# A nanobody against a bacterial recombinase, one mutation after another

Our target is a bacterial recombinase, or possibly one domain of it: MKYLLDTCTLSEYVKKKPNPKVIDWLDNQDEDQLFVTIITIAELRKGISKLKISNPNRYQKLNNWLIILEKRFTDRILPLDKNILEIWAITCGESEAKGKKLPIIDSLIASTAIYHQLTIVTRNVDDFKLCFPEICIFNPWLK

Our starting binder is this nanobody: DVQLVESGGGLVQPGGSLRLSCAASESSLFSYIIAWYRQGPGEQRELVAVIYPLDDQEYADSVKGRFTISRDNAKNMVYLLMSNLRPEDTAVYYCNRRGRIPWGQGTQVTVSS

The predicted pose of the binder on its target:
């Protein structure tokens, strides 16, 4: 089974007290079955960049970690493209007509998962299911 | 997949010191949480020490103050410095990514007079 990891799942590696169930699940998967979006890499970079002035030592450690993470996921960082954005536009348009709205980053990640037939790994199951009822989701926090 | 190979075990007297090494096959070691485990004769595997990607460390109560986990990014190495060794530290020691199920060969540490 192939998985799309969200930002909160990857961030477990750098928490002070990571959830061991999440880490155990992550580290027991075959690496060729784990994917991330370019959006998730951008979100991590954005969060790290906020620390450059206020916490430069933590900024340097996290920046080095992100460089290594990008190396780990070489060829498994999925871009946005026209096909994904078409799924996003249609699905989000139909969902919003029904009064159901997902934040734009989450809806782009969901559309990437649909296009590539991936299972989203996230803590936030209900939000994704509301807008994308046929989406495959796994929550490693609830083992 | 990252392969991890343990070394540095041996026979040591009580109160002695020993440094174990864990060599990674790839430079991506820093994206993982790395742990040292041990298993004595007839015992279950015990988590001994953990090092996180940002260098935070955790230890089992039985080894706090005596063992130090560290890493050398340039050499792709994780170390376990064991001090003030006791006979109950006698075990096969394993280095692995935390939660990883397959064991390597391990390295034997024997503490006896």
């Amino acid at each position: 089974m192939k998985y799309l990891l969200d930002t909160c799942t990857l961030s477990e590696y750098v928490k002070k007290k990571p959830n061991p169930k999440v880490i155990d699940w992550l580290d027991n998967q075959d690496e060729d079955q784990l994917f991330v979006t370019i959006i998730t890499i951008a979100e991590l970079r954005k969060g790290i960049s906020k620390l450059k002035i206020s916490n430069p030592n933590r900024y340097q450690k996290l920046n080095n970690w992100l460089i290594i993470l990008e190396k780990r996921f070489t060829d498994r960082i999925l871009p946005l493209d026209k096909n994904i954005l078409e799924i996003w536009a249609i699905t989000c348009g139909e969902s919003e007509a029904k009064g159901k709205k997902l934040p734009i980053i989450d809806s782009l990640i969901a559309s990437t998962a649909i296009y590539h037939q991936l299972t989203i790994v996230t803590r936030n199951v209900d939000d994704f299911k509301l807008c994308f009822p046929e989406i495959c989701i796994f929550n490693p926090w609830l083992k | 997949d990252v392969q991890l190979v343990e070394s540095g075990g041996g026979l040591v007297q009580p109160g002695g010191s020993l440094r174990l090494s864990c060599a990674a096959s790839e430079s991506s070691l820093f994206s993982y949480i790395i742990a040292w485990y041990r298993q004595g004769p007839g015992e279950q595997r015990e988590l001994v020490a953990v090092i996180y990607p940002l260098d935070d460390q955790e230890y089992a109560d039985s080894v706090k103050g005596r063992f130090t986990i560290s890493r050398d990014n340039a050499k792709n190495m994780v170390y376990l410095l064991m001090s003030n060794l006791r006979p109950e530290d006698t075990a096969v020691y394993y280095c692995n990514r935390r939660g990883r199920i397959p064991w390597g060969q391990g390295t034997q540490v024997t503490v006896s007079s």

Numbering is sequential along each chain, with no antibody scheme. Every structure and outcome here is predicted by computer, and none is measured.

The site is mostly helical. The nanobody's first two binding loops, CDR1 and CDR2, lie against target residues including Y13, V14, P18, I23, W65 and R72. Its third loop, CDR3, meets a polar, acidic stretch at target D27, N28 and E31. The starting design is our first running best.

## CDR1 and CDR2 against the helices

Trial 1 is Y32→E, and predicted affinity falls. In CDR1, the tyrosine rests against target R72. Glutamate might seem a natural partner for arginine, but the mutant cannot be placed reliably, so its contacts are unknown.

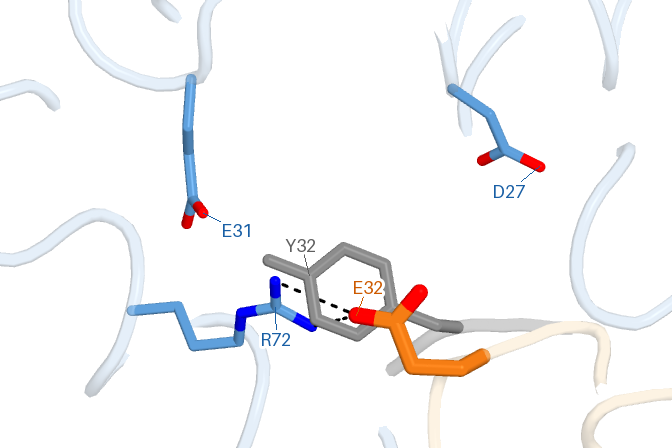
Y32→E, with the old side chain gray, the new one orange, and target D27, E31 and R72 blue. Only one of the repeated predictions is pictured each time, with dashes for its possible hydrogen bonds; the description keeps to bonds found in a majority of the models.

Trial 2 combines P53→Y with R100→H and gives a poorer predicted binder. The CDR2 proline fits against target Y13 and W65, while the CDR3 arginine hydrogen-bonds to the backbone of target D27. With two mutations and no dependable structure, we cannot assign blame.

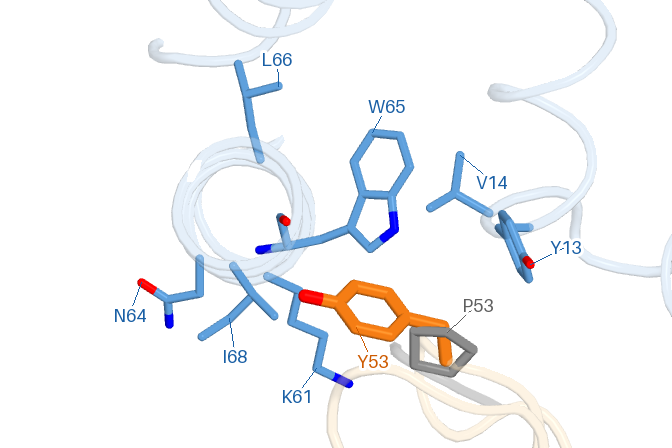
P53→Y near target Y13, V14 and W65.

In trial 3, S27→G and L54→G together are predicted to weaken binding. The serine only grazes target K71, whereas the leucine nestles among target V14, K61 and L62. Losing that hydrophobic packing is a plausible cost, but neither mutation is tested alone, and the mutant's placement is uncertain.

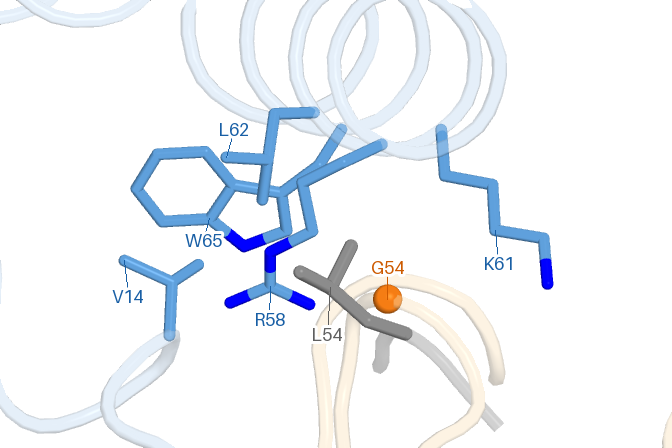
L54→G near target V14, K61 and L62.

Trial 4, Y32→F, leaves predicted affinity about the same. Phenylalanine keeps the ring that lies against target R72 and drops the hydroxyl, though we get no trustworthy view of where it settles. The starting design remains the running best.

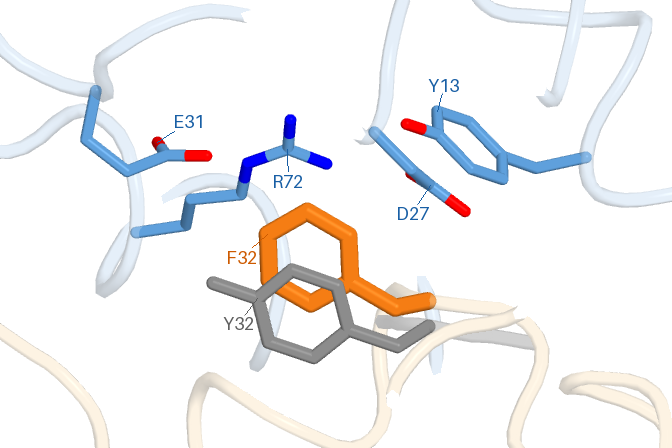
Y32→F near target Y13, E31 and R72.

## CDR3 at the acidic stretch

Trial 5 is G99→S, and predicted affinity rises sharply. Glycine offers a backbone hydrogen bond to target N28. Serine keeps it, adds another to target D27, hydrogen-bonds to target D24 and packs against both aspartates. A side chain here may fill space and steady a flexible loop. We carry it forward.

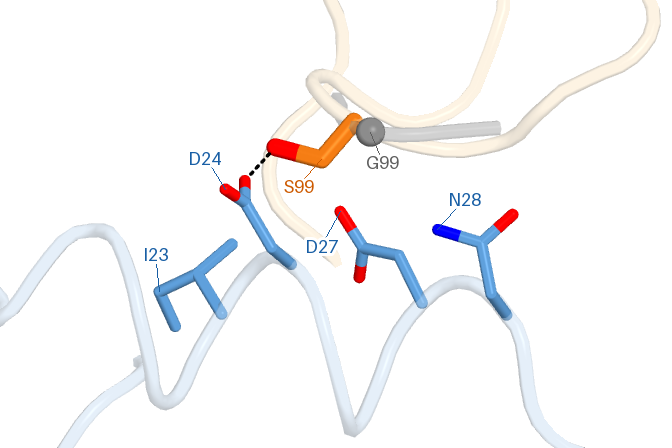
G99→S beside target D24, D27 and N28.

## CDR1 around target R72

With S31→I, trial 6 gives a far better predicted binder. Isoleucine keeps serine's backbone hydrogen bond to target W65, but trades a hydrogen bond to target R72 for packing against target W65, I68, L69 and R72. Covering this largely hydrophobic patch probably explains the gain. Target R72 also changes partners, losing a hydrogen bond with binder Y32 while gaining a salt bridge, a hydrogen bond and packing with binder E26, S28 and L29, respectively. This becomes the running best.

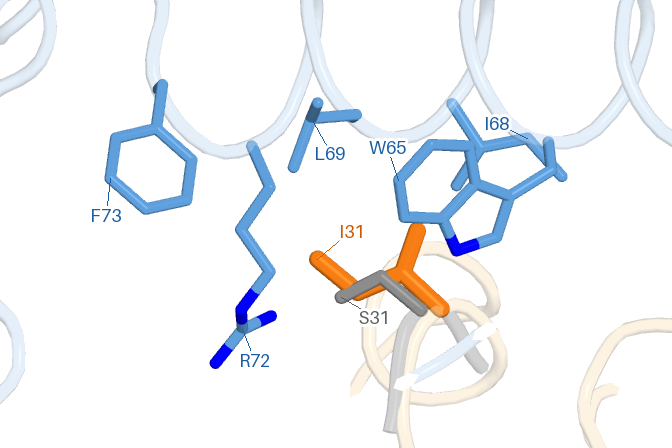
S31→I beside target W65, I68, L69 and R72.

Trial 7, S28→G, is predicted to strengthen binding. Serine hydrogen-bonds to target R72 and leans on it; glycine hardly reaches the target. Binder I31 also loses its packing against that arginine, but binder S27 gains a backbone hydrogen bond to it. Perhaps glycine lets the loop adopt a more comfortable shape. We keep the mutation.

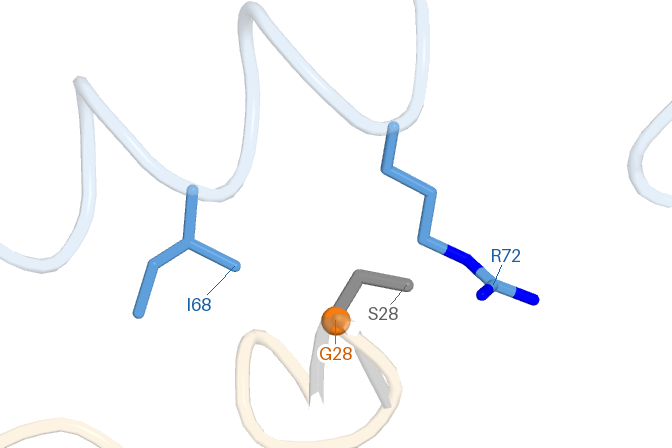
S28→G near target I68 and R72.

In trial 8, S27→W makes little difference to predicted affinity. The backbone hydrogen bond to target R72 persists, and the new ring lies against target I68 and K71. The contacts do not tell us why that extra packing earns nothing. Serine stays.

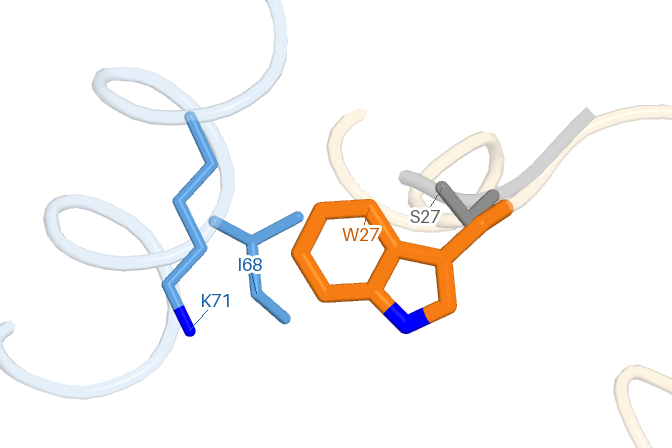
S27→W near target I68 and K71.

## CDR1 between target Y13, E31 and R72

Trial 9 tries Y32→F in the current running best, and predicted affinity falls steeply. By now the tyrosine packs against target Y13 and E31 and hydrogen-bonds to the glutamate. Phenylalanine touches target Y13 and R72 but cannot make that bond, and a new salt bridge from binder R97 to target E31 does not compensate. Compare trial 4: the hydroxyl's value seems to depend on the surrounding interface.

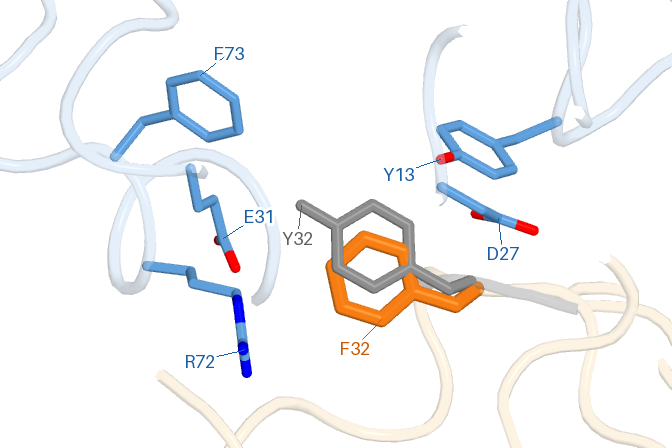
Y32→F among target Y13, E31, R72 and F73.

Y32→K, in trial 10, makes a much poorer predicted binder. Lysine still contacts target Y13 and forms a salt bridge with target E31. Meanwhile, binder R97 loses its salt bridge to target D27, and binder S99 loses its backbone hydrogen bonds to target D27 and N28. The local charge match may come at CDR3's expense.

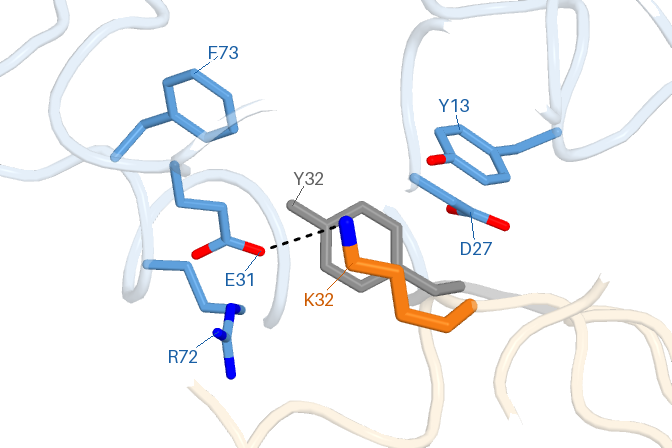
Y32→K among target Y13, D27 and E31.

## Where CDR3 and CDR1 meet the target

Trial 11 is S99→N, and predicted affinity holds roughly level. Like serine, asparagine hydrogen-bonds to target D24 and makes a backbone bond to target N28. The backbone bond to target D27 passes to binder R98, which may even things out. We stay with serine.

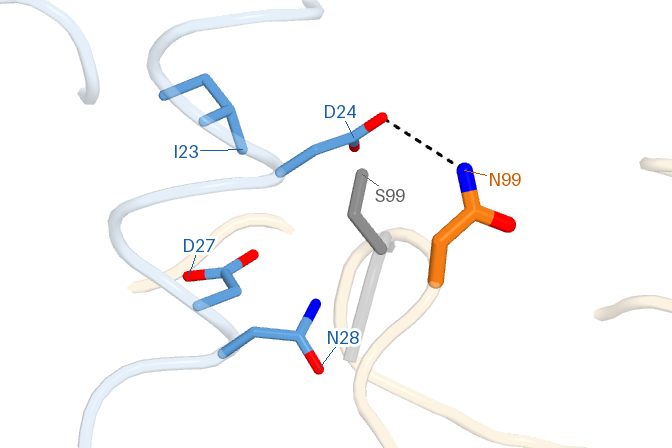
S99→N beside target D24, D27 and N28.

Trial 12, Y32→R, is predicted to weaken binding greatly. Arginine replaces the ring's packing with a hydrogen bond to target Y13 and salt bridges to target D27 and E31, but brings positive charge close to target R72. Binder I31 loses its backbone bond to target W65, and binder R97 and S99 lose bonds to target D27. Apparently neither a positive charge nor a bare ring substitutes for tyrosine here.

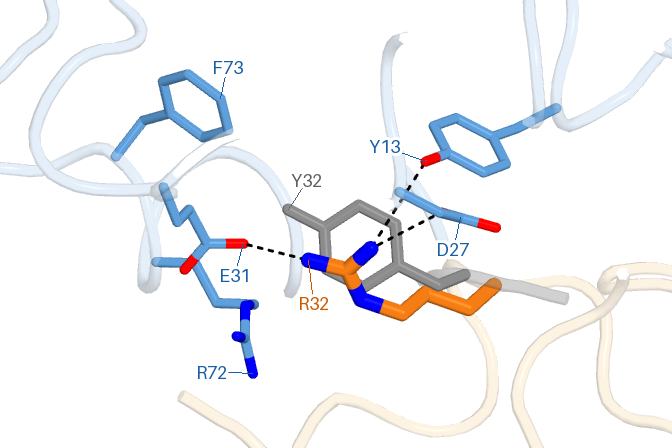
Y32→R among target Y13, D27, E31 and R72.

With I33→A in trial 13, predicted affinity falls a long way. Isoleucine sits against target Y13, P18 and I23, while alanine scarcely touches the surface. Binder S99 also loses hydrogen bonds to target D24 and D27. The likely lesson is that this hydrophobic spot needs more than a methyl group.

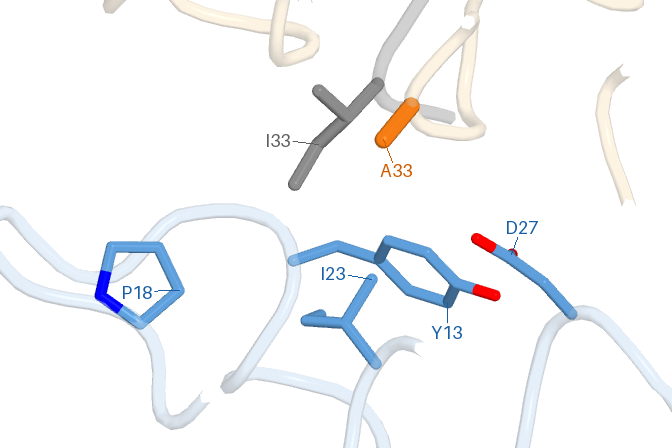
I33→A near target Y13, P18 and I23.

Trial 14, E26→T, gives a comparable predicted binder. The salt bridge to target R72 becomes a hydrogen bond, and binder I31 regains packing against that arginine. A neutral polar partner appears sufficient, but the running best keeps its glutamate.

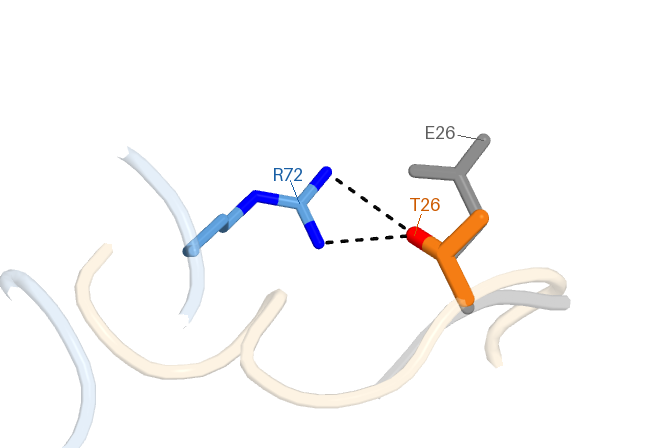
E26→T near target R72.

## CDR3 along target D24 to N28

Trial 15 pairs R98→L with I101→R, and predicted affinity rises. Binder position 98 only brushes the target, before and after. At position 101, arginine keeps the backbone hydrogen bond to target N28 and adds a salt bridge to target D24, which loses its hydrogen bond with binder S99. The new charge pair is an attractive explanation, though this trial cannot separate the mutations. Both go forward.

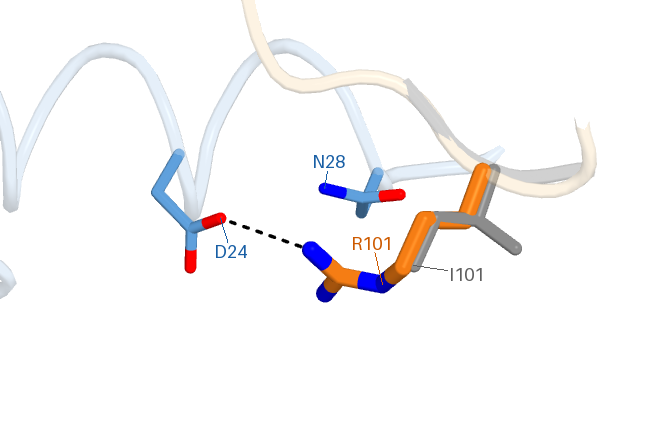
I101→R beside target D24 and N28.

In trial 16, S99→M leaves predicted binding essentially unchanged. Methionine preserves serine's packing against target I23, D24 and D27 and the backbone bonds to target D27 and N28. It also reaches target P20, without evident benefit, so we do not keep it.

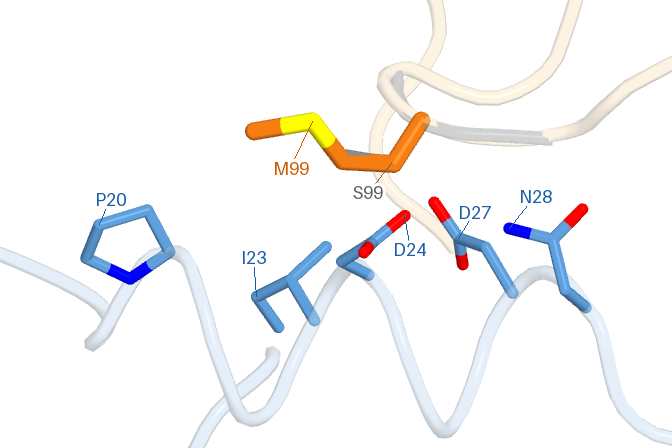
S99→M beside target P20, I23, D24 and D27.

Trial 17 is S99→A, and predicted affinity barely moves. Alanine makes the same packing and backbone bonds as serine, which stays. Since asparagine and methionine also serve, the earlier gain over glycine probably comes from having a side chain and a steadier backbone, with little owed to the hydroxyl.

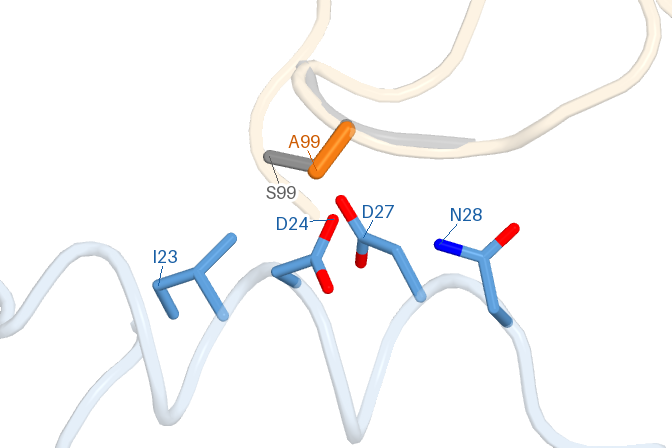
S99→A beside target I23, D24, D27 and N28.

R101→E, in trial 18, yields a poorer predicted binder. The backbone bond to target N28 survives, but the salt bridge to target D24 disappears. Binder S99 also lets go of target D27, and binder R97 loses a hydrogen bond to target Y13. An acid probably sits badly beside this acidic stretch, and we keep arginine.

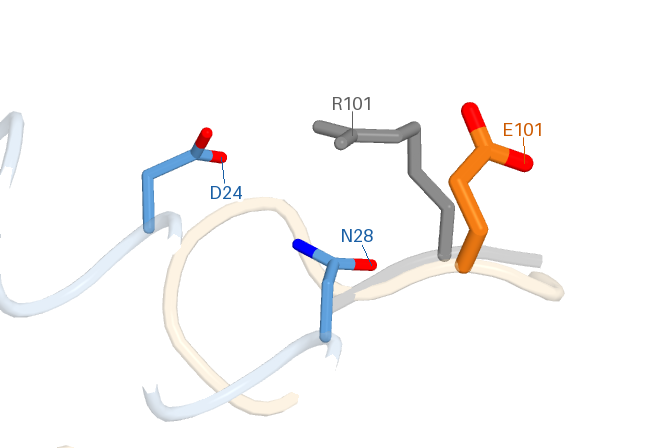
R101→E beside target D24 and N28.

## The whole interface

The overall best comes from trial 15 and carries S28→G, S31→I, R98→L, G99→S and I101→R. It is a far better predicted binder than the start, with a confidently modelled interface.

Here is its sequence: DVQLVESGGGLVQPGGSLRLSCAASESGLFIYIIAWYRQGPGEQRELVAVIYPLDDQEYADSVKGRFTISRDNAKNMVYLLMSNLRPEDTAVYYCNRLSRRPWGQGTQVTVSS

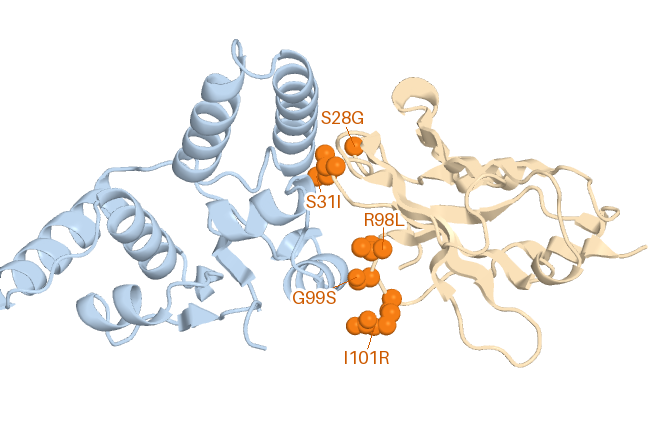
The final complex, with the target pale blue, the binder pale orange, and side chains that differ from the start as orange spheres.

So what does this target want? In CDR1, the predictions favor hydrophobic bulk at binder position 31, against target W65, I68 and L69, and at 33, against target Y13, P18 and I23. Between them they favor tyrosine, which both packs and hydrogen-bonds to target E31. Glycine suits binder position 28, with its neighbors holding target R72. In CDR2, binder P53 and L54 supply packing that looks worth preserving, although neither is mutated alone.

In CDR3, the predictions favor backbone hydrogen bonds to target D27 and N28, a side chain at binder position 99, where even alanine suffices, and arginines at 97 and 101 facing the target's aspartates. They argue against shrinking binder I33, putting an acid at 101, or replacing Y32 in this interface, even with a residue that offers new salt bridges.